Mutations in a minibinder against glucose–fructose oxidoreductase

The target is glucose–fructose oxidoreductase from Planctomycetota, and the sequence used may be one domain of it: MIRIGIAGLGFMGMVHYETYQKLRGAKVVALTDNCPEKRAGDWRSIKGNFGPPGRQMDLSHLRVHESIDDLLADPEVDLVDVTLPPAMHADVAIRALRAGKHVFSEKPLALALGDCDRMVKAADAAGRRLLVGHVLPYFPEYAWALKTARGGKYGRVLGASFKRVISDPHWMRGYWDAAVVGGPMLDLHVHDAHFVRCLLGMPTRVTTRGSTRNGLAEHWHSLMEFADPGVTVHAESGVIDQPGRPFLHGFEIRLERATLAFEFATLGDESRYLCPPTLLDAKGGAKTVDLGAGDPMDAFAAELRDVVGAVSGKRLDGAAALDCAAARDAIALCQRQAESLAKGKTVRV
The starting minibinder has this sequence: DFSDFFEAFFRFLQRARRSRSYRRYRRGDGRFHSRDDFFFYFFDLFYRAYERFRRSGDTSPAAVRRFLRQMRLLFYAFWTLIFILSVLQ

The predicted pose of the binder on its target:
């Protein structure tokens, strides 16, 4: 039984709490937030404006700490779940690791690569796990793509393309501030960078061209080259000014004997598959893959199951994508892509 | 004509669209200024899909399936953005 302490009761902190209630082998035993009302169980401000009516939560069965320091000192906590703002991730995670706790942190691992490196070193030094909430590999389409590419049936990966371009989320405070969110590079593209690292390992060189806003990448194309010169990956990422596409993601992955294709978007007031998850085989088949009714909530539950499994000492095969080294590498790749854009030339990864 | 879940959900959307917060959102400059505006944006998408289905008058099984599929896909997009975007924390 893995005992969870949640640091932060924003919307995602509540989502984490609710999801842990459905898991075997873990229970939430402690939490903290700087808001007294949330600590008293009044989560109506979290839910009351955004979904089914909120309610007063009964927290009498767990320890509610007034500070992060108290949570980290709690001897009955095995795993600290960090759902705090990104700027706080490094400090809280490093302190938790040094206190002998495992850590599950929301993405991004940190806003600066130096902080990511310090966090990885702290996990190694403490002999504890630092896992990071890069949920994309658990999405049905992306999980299918990874499984299919790794299965060996269709040969090795020859190349890929990724697309993640949405209407500018102007409503997100600090989105275009490097010290707060870091723009679409760190908020959106990092998920594809992480997936590329999971699929193929790190590129050796990147070439990125596009536009910038406030010194941050705005919309770009990035070519990623690998040690195998026959393998290249392209990503188109960023934002558009028109409001009619609040969401889009997708991929095309070329294997020796198949091609995997997928694209999903919200266009105006409708969401649809522009290309349902499709396997193109060597015999001319174009097979839509039935991935069930899977939704992002199921993906997140699967992610947390793998977190609990990894912390409990089970094999890491299902949770390898969540390791802090992979999360750090995703940030490193994003930074090299941003550097290439800013300098107008190819850079080494 | 459709499940009790969707009836309750759309009553909730109607109430949310009458709130002071929503009316402020609608009277604004059309730009998103807070996390609430993200949710109101998607509430409008859900509500417009429901109103299109209701106004059609078509309660055939095919029409119901198309509506339910659209709702499921809108939920996919909504929750994906929740899990992908950092600032909804």
């Amino acid at each position: 039984m893995i005992r969870i302490g949640i640091a932060g009761l924003g919307f995602m902190g509540m989502v984490h709490y609710e999801t842990y209630q459905k898991l075997r082998g873990a229970k939430v035993v402690a939490l903290t937030d700087n808001c007294p009302e949330k600590r008293a169980g009044d989560w109506r401000s979290i839910k009351g404006n955004f979904g089914p009516p909120g309610r007063q939560m009964d927290l009498s069965h767990l320890r509610v700490h007034e500070s992060i320091d108290d949570l980290l000192a709690d001897p009955e906590v095995d795993l600290v779940d960090v759902t705090l703002p990104p700027a706080m991730h490094a400090d809280v995670a490093i302190r938790a690791l040094r206190a002998g706790k495992h850590v599950f942190s929301e993405k991004p691992l940190a806003l600066a690569l130096g902080d990511c490196d310090r966090m990885v070193k702290a996990a190694d030094a403490a002999g504890r796990r630092l896992l990071v909430g890069h949920v994309l590999p658990y999405f049905p389409e992306y999980a299918w793509a990874l499984k299919t590419a790794r299965g060996g049936k269709y040969g090795r990966v020859l190349g890929a393309s990724f697309k993640r371009v949405i209407s500018d989320p102007h409503w997100m405070r600090g989105y275009w501030d490097a010290a707060v969110v870091g723009g679409p590079m760190l908020d959106l593209h990092v998920h594809d960078a992480h997936f590329v690292r999971c699929l193929l390992g790190m590129p050796t060189r990147v070439t990125t061209r596009g536009s910038t806003r406030n010194g941050l990448a705005e919309h770009w194309h990035s070519l990623m080259e690998f040690a195998d010169p026959g393998v290249t990956v392209h990503a188109e990422s960023g934002v558009i000014d028109q409001p009619g596409r609040p969401f889009l993601h997708g991929f095309e992955i070329r294997l020796e004997r198949a091609t995997l294709a997928f694209e999903f978007a919200t266009l105006g007031d409708e969401s649809r598959y522009l290309c349902p998850p499709t396997l193109l085989d060597a015999k001319g088949g174009a097979k839509t893959v039935d991935l069930g009714a899977g939704d992002p909530m199921d993906a997140f539950a699967a992610e947390l199951r793998d977190v609990v499994g990894a912390v409990s000492g089970k094999r890491l095969d299902g949770a390898a994508a969540l390791d802090c080294a992979a999360a750090r590498d995703a940030i490193a790749l994003c930074q090299r892509q941003a550097e290439s854009l800013a300098k107008g030339k190819t850079v080494r990864v | 004509d459709f499940s009790d879940f969707f009836e309750a959900f759309f009553r909730f959307l109607q109430r949310a669209r009458r709130s002071r917060s929503y009316r402020r959102y609608r009277r604004g400059d059309g730009r998103f200024h807070s996390r609430d505006d993200f949710f109101f944006y998607f509430f409008d998408l859900f509500y417009r899909a429901y109103e299109r289905f209701r106004r059609s008058g078509d309660t055939s099984p095919a029409a119901v399936r198309r509506f339910l599929r659209q709702m499921r896909l809108l939920f996919y997009a909504f929750w994906t953005l929740i899990f992908i975007l950092s600032v909804l924390q």
Every structure described here, and every judgement of how well a design binds, is computed; none of it has been measured in the laboratory.

The first mutant carries Y41F. Tyr41 lies on the binder's third helix, where its side chain hydrogen-bonds to the backbone of the target's Pro243 and packs against the target's Pro246. Predicted affinity is essentially unchanged, and the working design stays as it was. Phe41 keeps the contact with Pro246 but, having no hydroxyl, loses the hydrogen bond. The binder also shifts on the target, bringing its Phe5 and Phe6 against the target's Pro296, and these added nonpolar contacts may offset the loss.

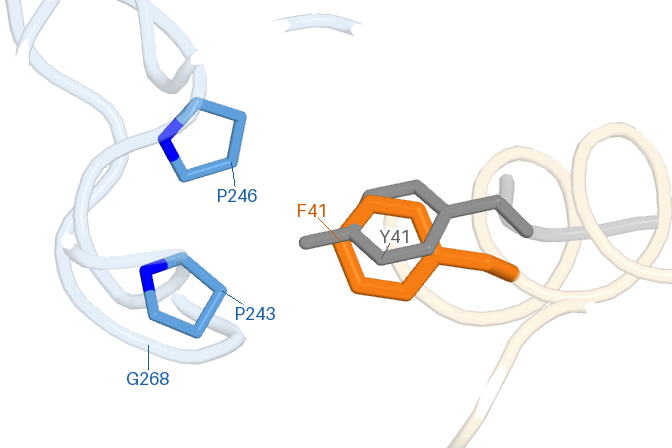
Close-up of Y41F, with the old side chain in gray, the new one in orange and the target's Pro243, Pro246 and Gly268 in blue. Each close-up shows one of several predicted models, with close polar atoms joined by dashes; only those that persist from model to model count as bonds in the text.

The next mutant has Q70Y, on the binder's fourth helix. Gln70 packs against the target's Glu270. The mutation is predicted to leave binding about the same, so the starting sequence is still the working design. Tyr70 only grazes the target's Phe264, Ser271, Arg272 and Tyr273, and in the shifted pose the binder's Tyr76 no longer contacts the target's Glu141. The larger aromatic ring probably finds no firm place to pack here.

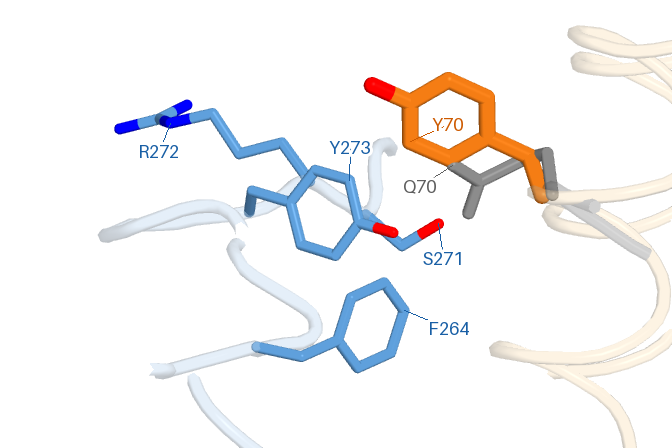
Close-up of Q70Y, with the old binder laid onto the new pose, beside the target's Phe264, Ser271, Arg272 and Tyr273.

F42W follows, again on the third helix. Phe42 makes no steady contact with the target. Predicted affinity increases, and the mutant becomes the working design. Trp42 now packs against the target's Pro246 and Thr266. Since this is the only mutation, the predicted gain belongs to it, and the likely reason is that the larger aromatic side chain reaches a surface that phenylalanine does not.

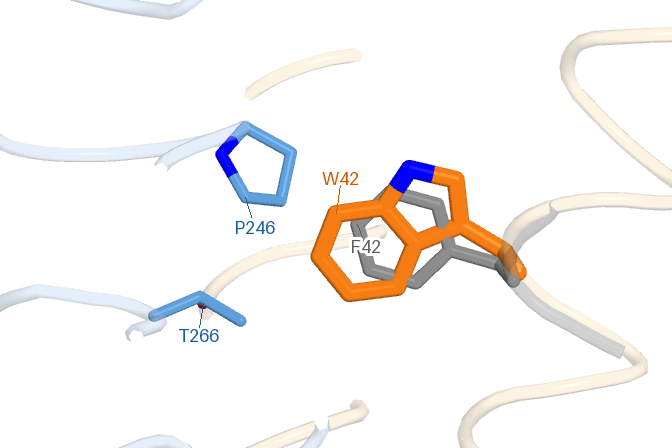
Close-up of F42W beside the target's Pro246 and Thr266.

With Trp42 in place, a double mutant combines Y41F and R52A, both on the third helix. Tyr41 still hydrogen-bonds to the backbone of the target's Pro243 and packs on its Pro246, while Arg52 forms salt bridges with the target's Asp269 and Glu270. The pair is predicted to impair binding, and the working design is kept. Phe41 retains only the packing on Pro246, and Ala52 touches nothing steadily. Losing a positive charge opposite two acidic residues is a plausible cause, but the binder also shifts, Trp42 loses its contact with Pro246, and the two mutations cannot be separated here.

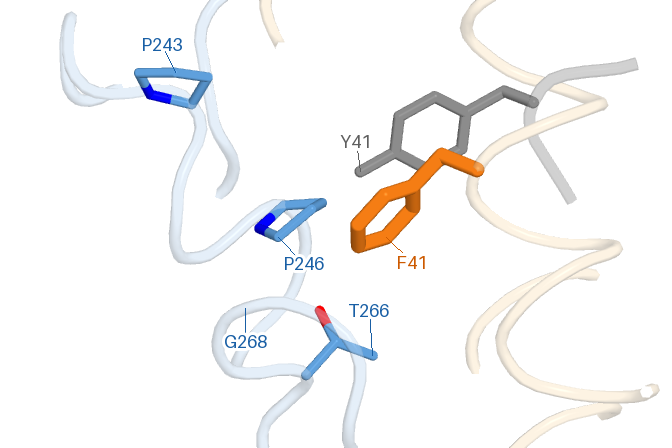
Close-up of Y41F in the double mutant, beside the target's Pro243, Pro246, Thr266 and Gly268.

A triple mutant then brings together R15M on the first helix and F75Y and A77L on the fourth. Arg15 just grazes the target's Pro53, Phe75 has no steady contact, and Ala77 packs on the target's Phe247. The result is a large predicted loss, and the working design is unchanged. Locally the contacts look richer: Tyr75 hydrogen-bonds to and packs on the target's Asp295, and Leu77 reaches Phe247, Phe264 and Thr266, though Met15 touches nothing steadily. Elsewhere, Tyr41 loses its hydrogen bond to Pro243 and Trp42 its contact with Thr266. Perhaps the bulkier residue at position 77 disturbs its surroundings, but no single mutation can be blamed.

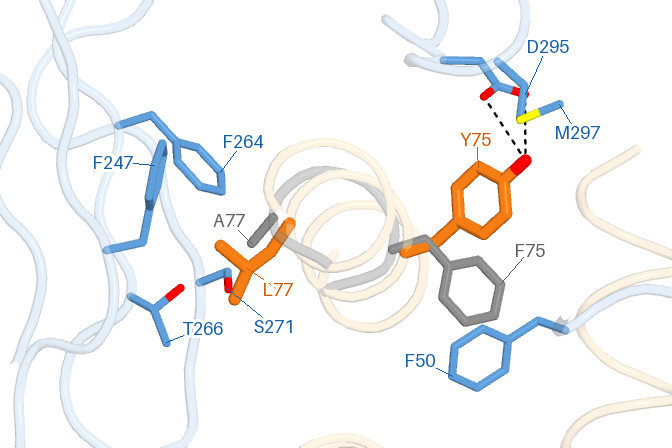
Close-up of A77L and F75Y beside the target's Phe50, Phe247, Phe264, Thr266, Ser271, Asp295 and Met297.

Y41F now appears alone on the design that carries Trp42. As before, Tyr41 hydrogen-bonds to the backbone of the target's Pro243 and packs on Pro246. This time the mutation is predicted to diminish binding, and the working design keeps its tyrosine. Phe41 still packs on Pro246 without the hydrogen bond, and as the binder shifts, Arg52 gives up its salt bridges with the target's Asp269 and Glu270. The lost polar contacts probably matter, yet the same mutation cost nothing noticeable before Trp42 was present, so its effect seems to depend on the surrounding sequence.

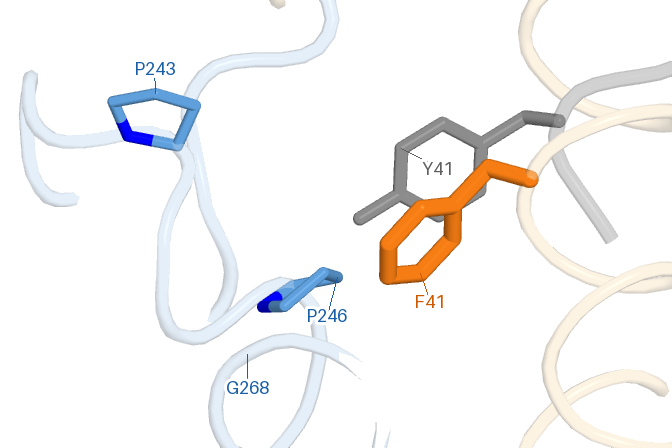
Close-up of Y41F in the design with Trp42, beside the target's Pro243, Pro246 and Gly268.

Another double mutant joins R52K on the third helix to A77I on the fourth. Arg52 bridges to the target's Asp269 and Glu270, and Ala77 packs on its Phe247. Predicted affinity decreases sharply, and the working design stands. Lys52 keeps the positive charge but makes no steady contact, while Ile77 packs on the target's Phe247, His249 and Phe264. The binder shifts, and Trp42 comes away from Pro246. Extra nonpolar contact at position 77 evidently does not make up for what is lost, though the pairing leaves each mutation's share unknown.

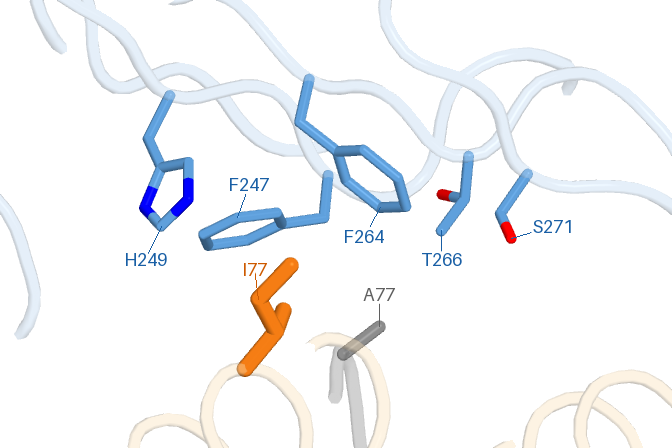
Close-up of A77I beside the target's Phe247, His249, Phe264, Thr266 and Ser271.

Three mutations come next: Y76K and L81Q on the fourth helix, and L85M in the loop after it. Tyr76 hydrogen-bonds to the target's Glu141 and His249 and packs among Phe247, Phe264 and Pro296; Leu81 packs on Phe247; Leu85 packs on Trp171 and Met172. Together they are predicted to improve binding, and the triple mutant becomes the working design. Lys76 forms a salt bridge with Glu141, hydrogen-bonds to the backbone of Gly294, and still packs on Phe264 and Pro296. Gln81 adds a side-chain hydrogen bond to the backbone of Pro246 while staying on Phe247, and Met85 packs on Pro169, Met172 and Asp187. A positive charge facing Glu141 is a likely contributor, but the gain belongs to the three as a set.

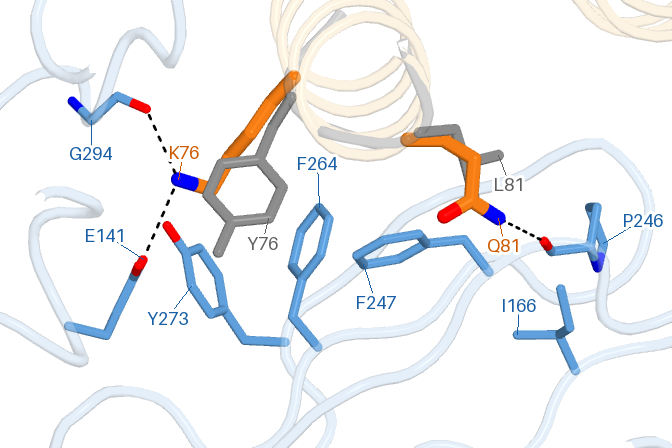
Close-up of Y76K and L81Q beside the target's Glu141, Ile166, Pro246, Phe247, Phe264, Tyr273 and Gly294.

The following mutant pairs Y22H, on the second helix, with Q70N, on the fourth. Tyr22 has no steady contact with the target, and Gln70 only skims its Glu270. Binding is predicted to stay level, and the working design is not replaced. His22 remains without contact, whereas Asn70 hydrogen-bonds to the backbone of the target's Asp269 and Ser271 and packs on Glu270. The contacts do not explain why these additions bring no predicted gain.

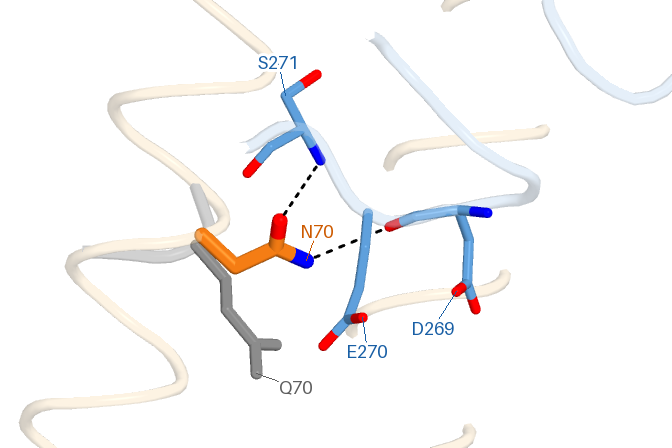
Close-up of Q70N in the double mutant, beside the target's Asp269, Glu270 and Ser271.

F32E and D37N are then made together. Phe32, in the loop before the third helix, packs on the target's His170 and Trp171; Asp37, on that helix, also packs on Trp171. The pair is predicted to boost binding and is carried forward as the working design. Glu32 merely brushes the target's Arg173, while Asn37 keeps its packing and gains a side-chain hydrogen bond to the backbone of Trp171. Nearby, the binder's Ser34 now packs on Met172 and hydrogen-bonds to the backbone of Arg173. The neutral amide at position 37 may suit this polar backbone better than a charged acid, though the effect of F32E is not isolated.

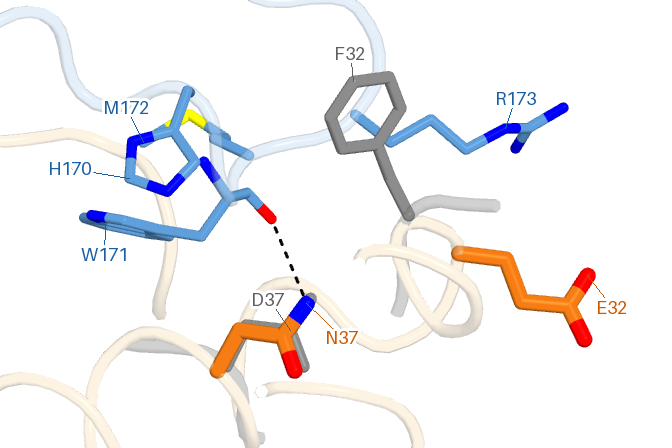
Close-up of F32E and D37N beside the target's His170, Trp171, Met172 and Arg173.

Q70N returns, now alone on this newer background. Gln70 still makes only slight contact with the target's Glu270. Predicted affinity holds steady, and the working design keeps glutamine. Asn70 again hydrogen-bonds to the backbone of Asp269 and Ser271 and packs on Glu270. These polar contacts, perhaps at an exposed edge, seem to add little.

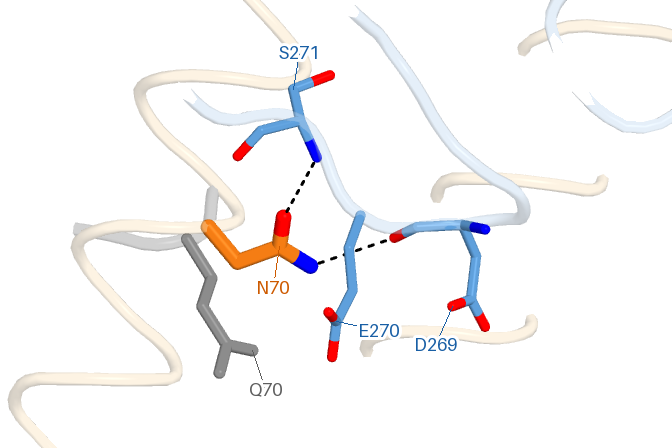
Close-up of Q70N as a single mutation, beside the target's Asp269, Glu270 and Ser271.

A further triple mutant has G30L in the loop before the third helix, with R35L and F43M on the helix itself. Gly30 has no steady contact, Arg35 packs on the target's Ile46 and hydrogen-bonds to its backbone, and Phe43 packs on the target's Phe50. No clear change in binding is predicted, and the working design remains. Leu30 packs on Trp171 and Leu35 on Phe11 and Lys47, but Met43 only grazes Phe50. New nonpolar contacts may balance the lost hydrogen bond and aromatic packing; the individual effects could still differ.

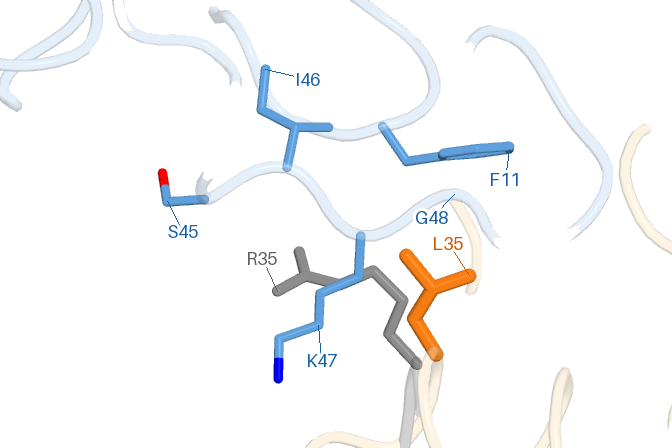
Close-up of R35L beside the target's Phe11, Ser45, Ile46, Lys47 and Gly48.

F38W on the third helix is next combined with I82T on the fourth. Phe38 packs on the target's Trp171, and Ile82 on its Phe11. The double mutant is predicted to weaken binding, and the working design is retained. Trp38 still packs on Trp171, but Thr82 scarcely meets Phe11, and the binder's Phe39 loses that same residue. Replacing isoleucine with a smaller, more polar side chain at a nonpolar contact is a plausible cause, though the two mutations were not tested apart.

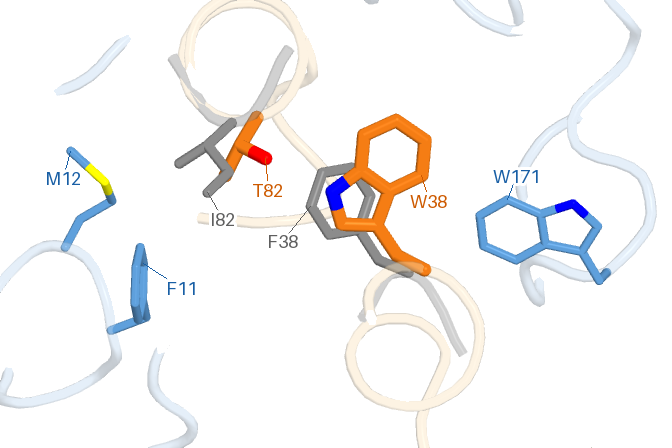
Close-up of F38W and I82T beside the target's Phe11, Met12 and Trp171.

Q89H alters the binder's last residue. Gln89 packs on the target's Glu106 and hydrogen-bonds to the backbone of Lys107. Predicted binding is much the same, and the working design does not change. His89 packs on Met12 and Glu106 but lacks the hydrogen bond to Lys107, so the new packing may compensate for it.

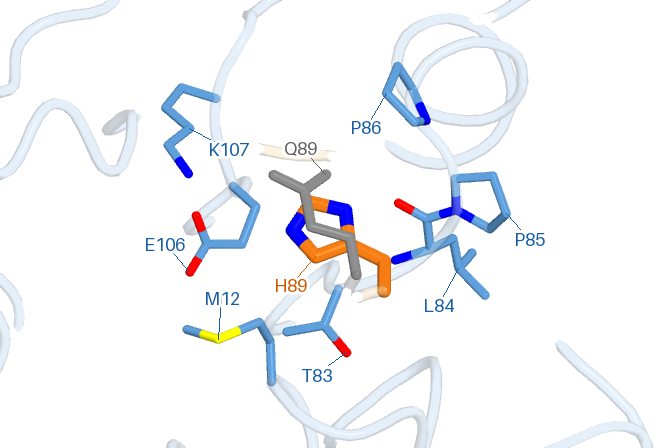
Close-up of Q89H beside the target's Met12, Thr83, Leu84, Pro85, Pro86, Glu106 and Lys107.

The best design overall is therefore the one carrying F42W, Y76K, L81Q, L85M, F32E and D37N, with a large predicted gain in affinity over the starting sequence: DFSDFFEAFFRFLQRARRSRSYRRYRRGDGREHSRDNFFFYWFDLFYRAYERFRRSGDTSPAAVRRFLRQMRLLFKAFWTQIFIMSVLQ

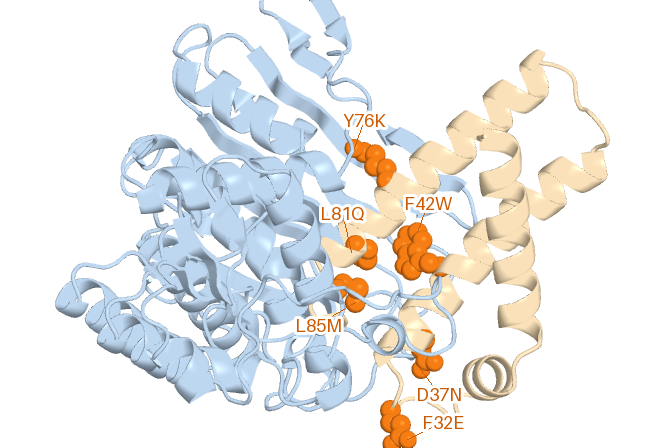
The whole final complex, with the target in pale blue, the binder in pale orange and the side chains that differ from the start as orange spheres.

For this target, the predictions favor a binder whose third and fourth helices carry most of the interface, supported by the loop at the end of the chain. Position 42 wants a large aromatic side chain: tryptophan beside Pro246 is the clearest single gain. Once it is there, Tyr41 is worth keeping for its hydrogen bond to the backbone of Pro243. Arg52 faces the acidic pair Asp269 and Glu270; both replacements lost those contacts in weaker designs, but always alongside another mutation. Lysine at 76, opposite Glu141, glutamine at 81 and methionine at 85 are favored as a set, as are glutamate at 32 and asparagine at 37. Position 77 is best left as a small alanine, since leucine and isoleucine both appeared in mutants with large predicted losses, though never alone. Keeping Phe38 and Ile82 against Trp171 and Phe11 is also the safer choice, with the same caution about paired mutations. Positions 70 and 89 tolerate the changes tried, so they offer little leverage. The broader lesson is that added contacts do not guarantee a predicted gain: what to avoid is extra bulk at position 77, or the loss of charged and hydrogen-bonding partners around Pro243, Asp269 and Glu270.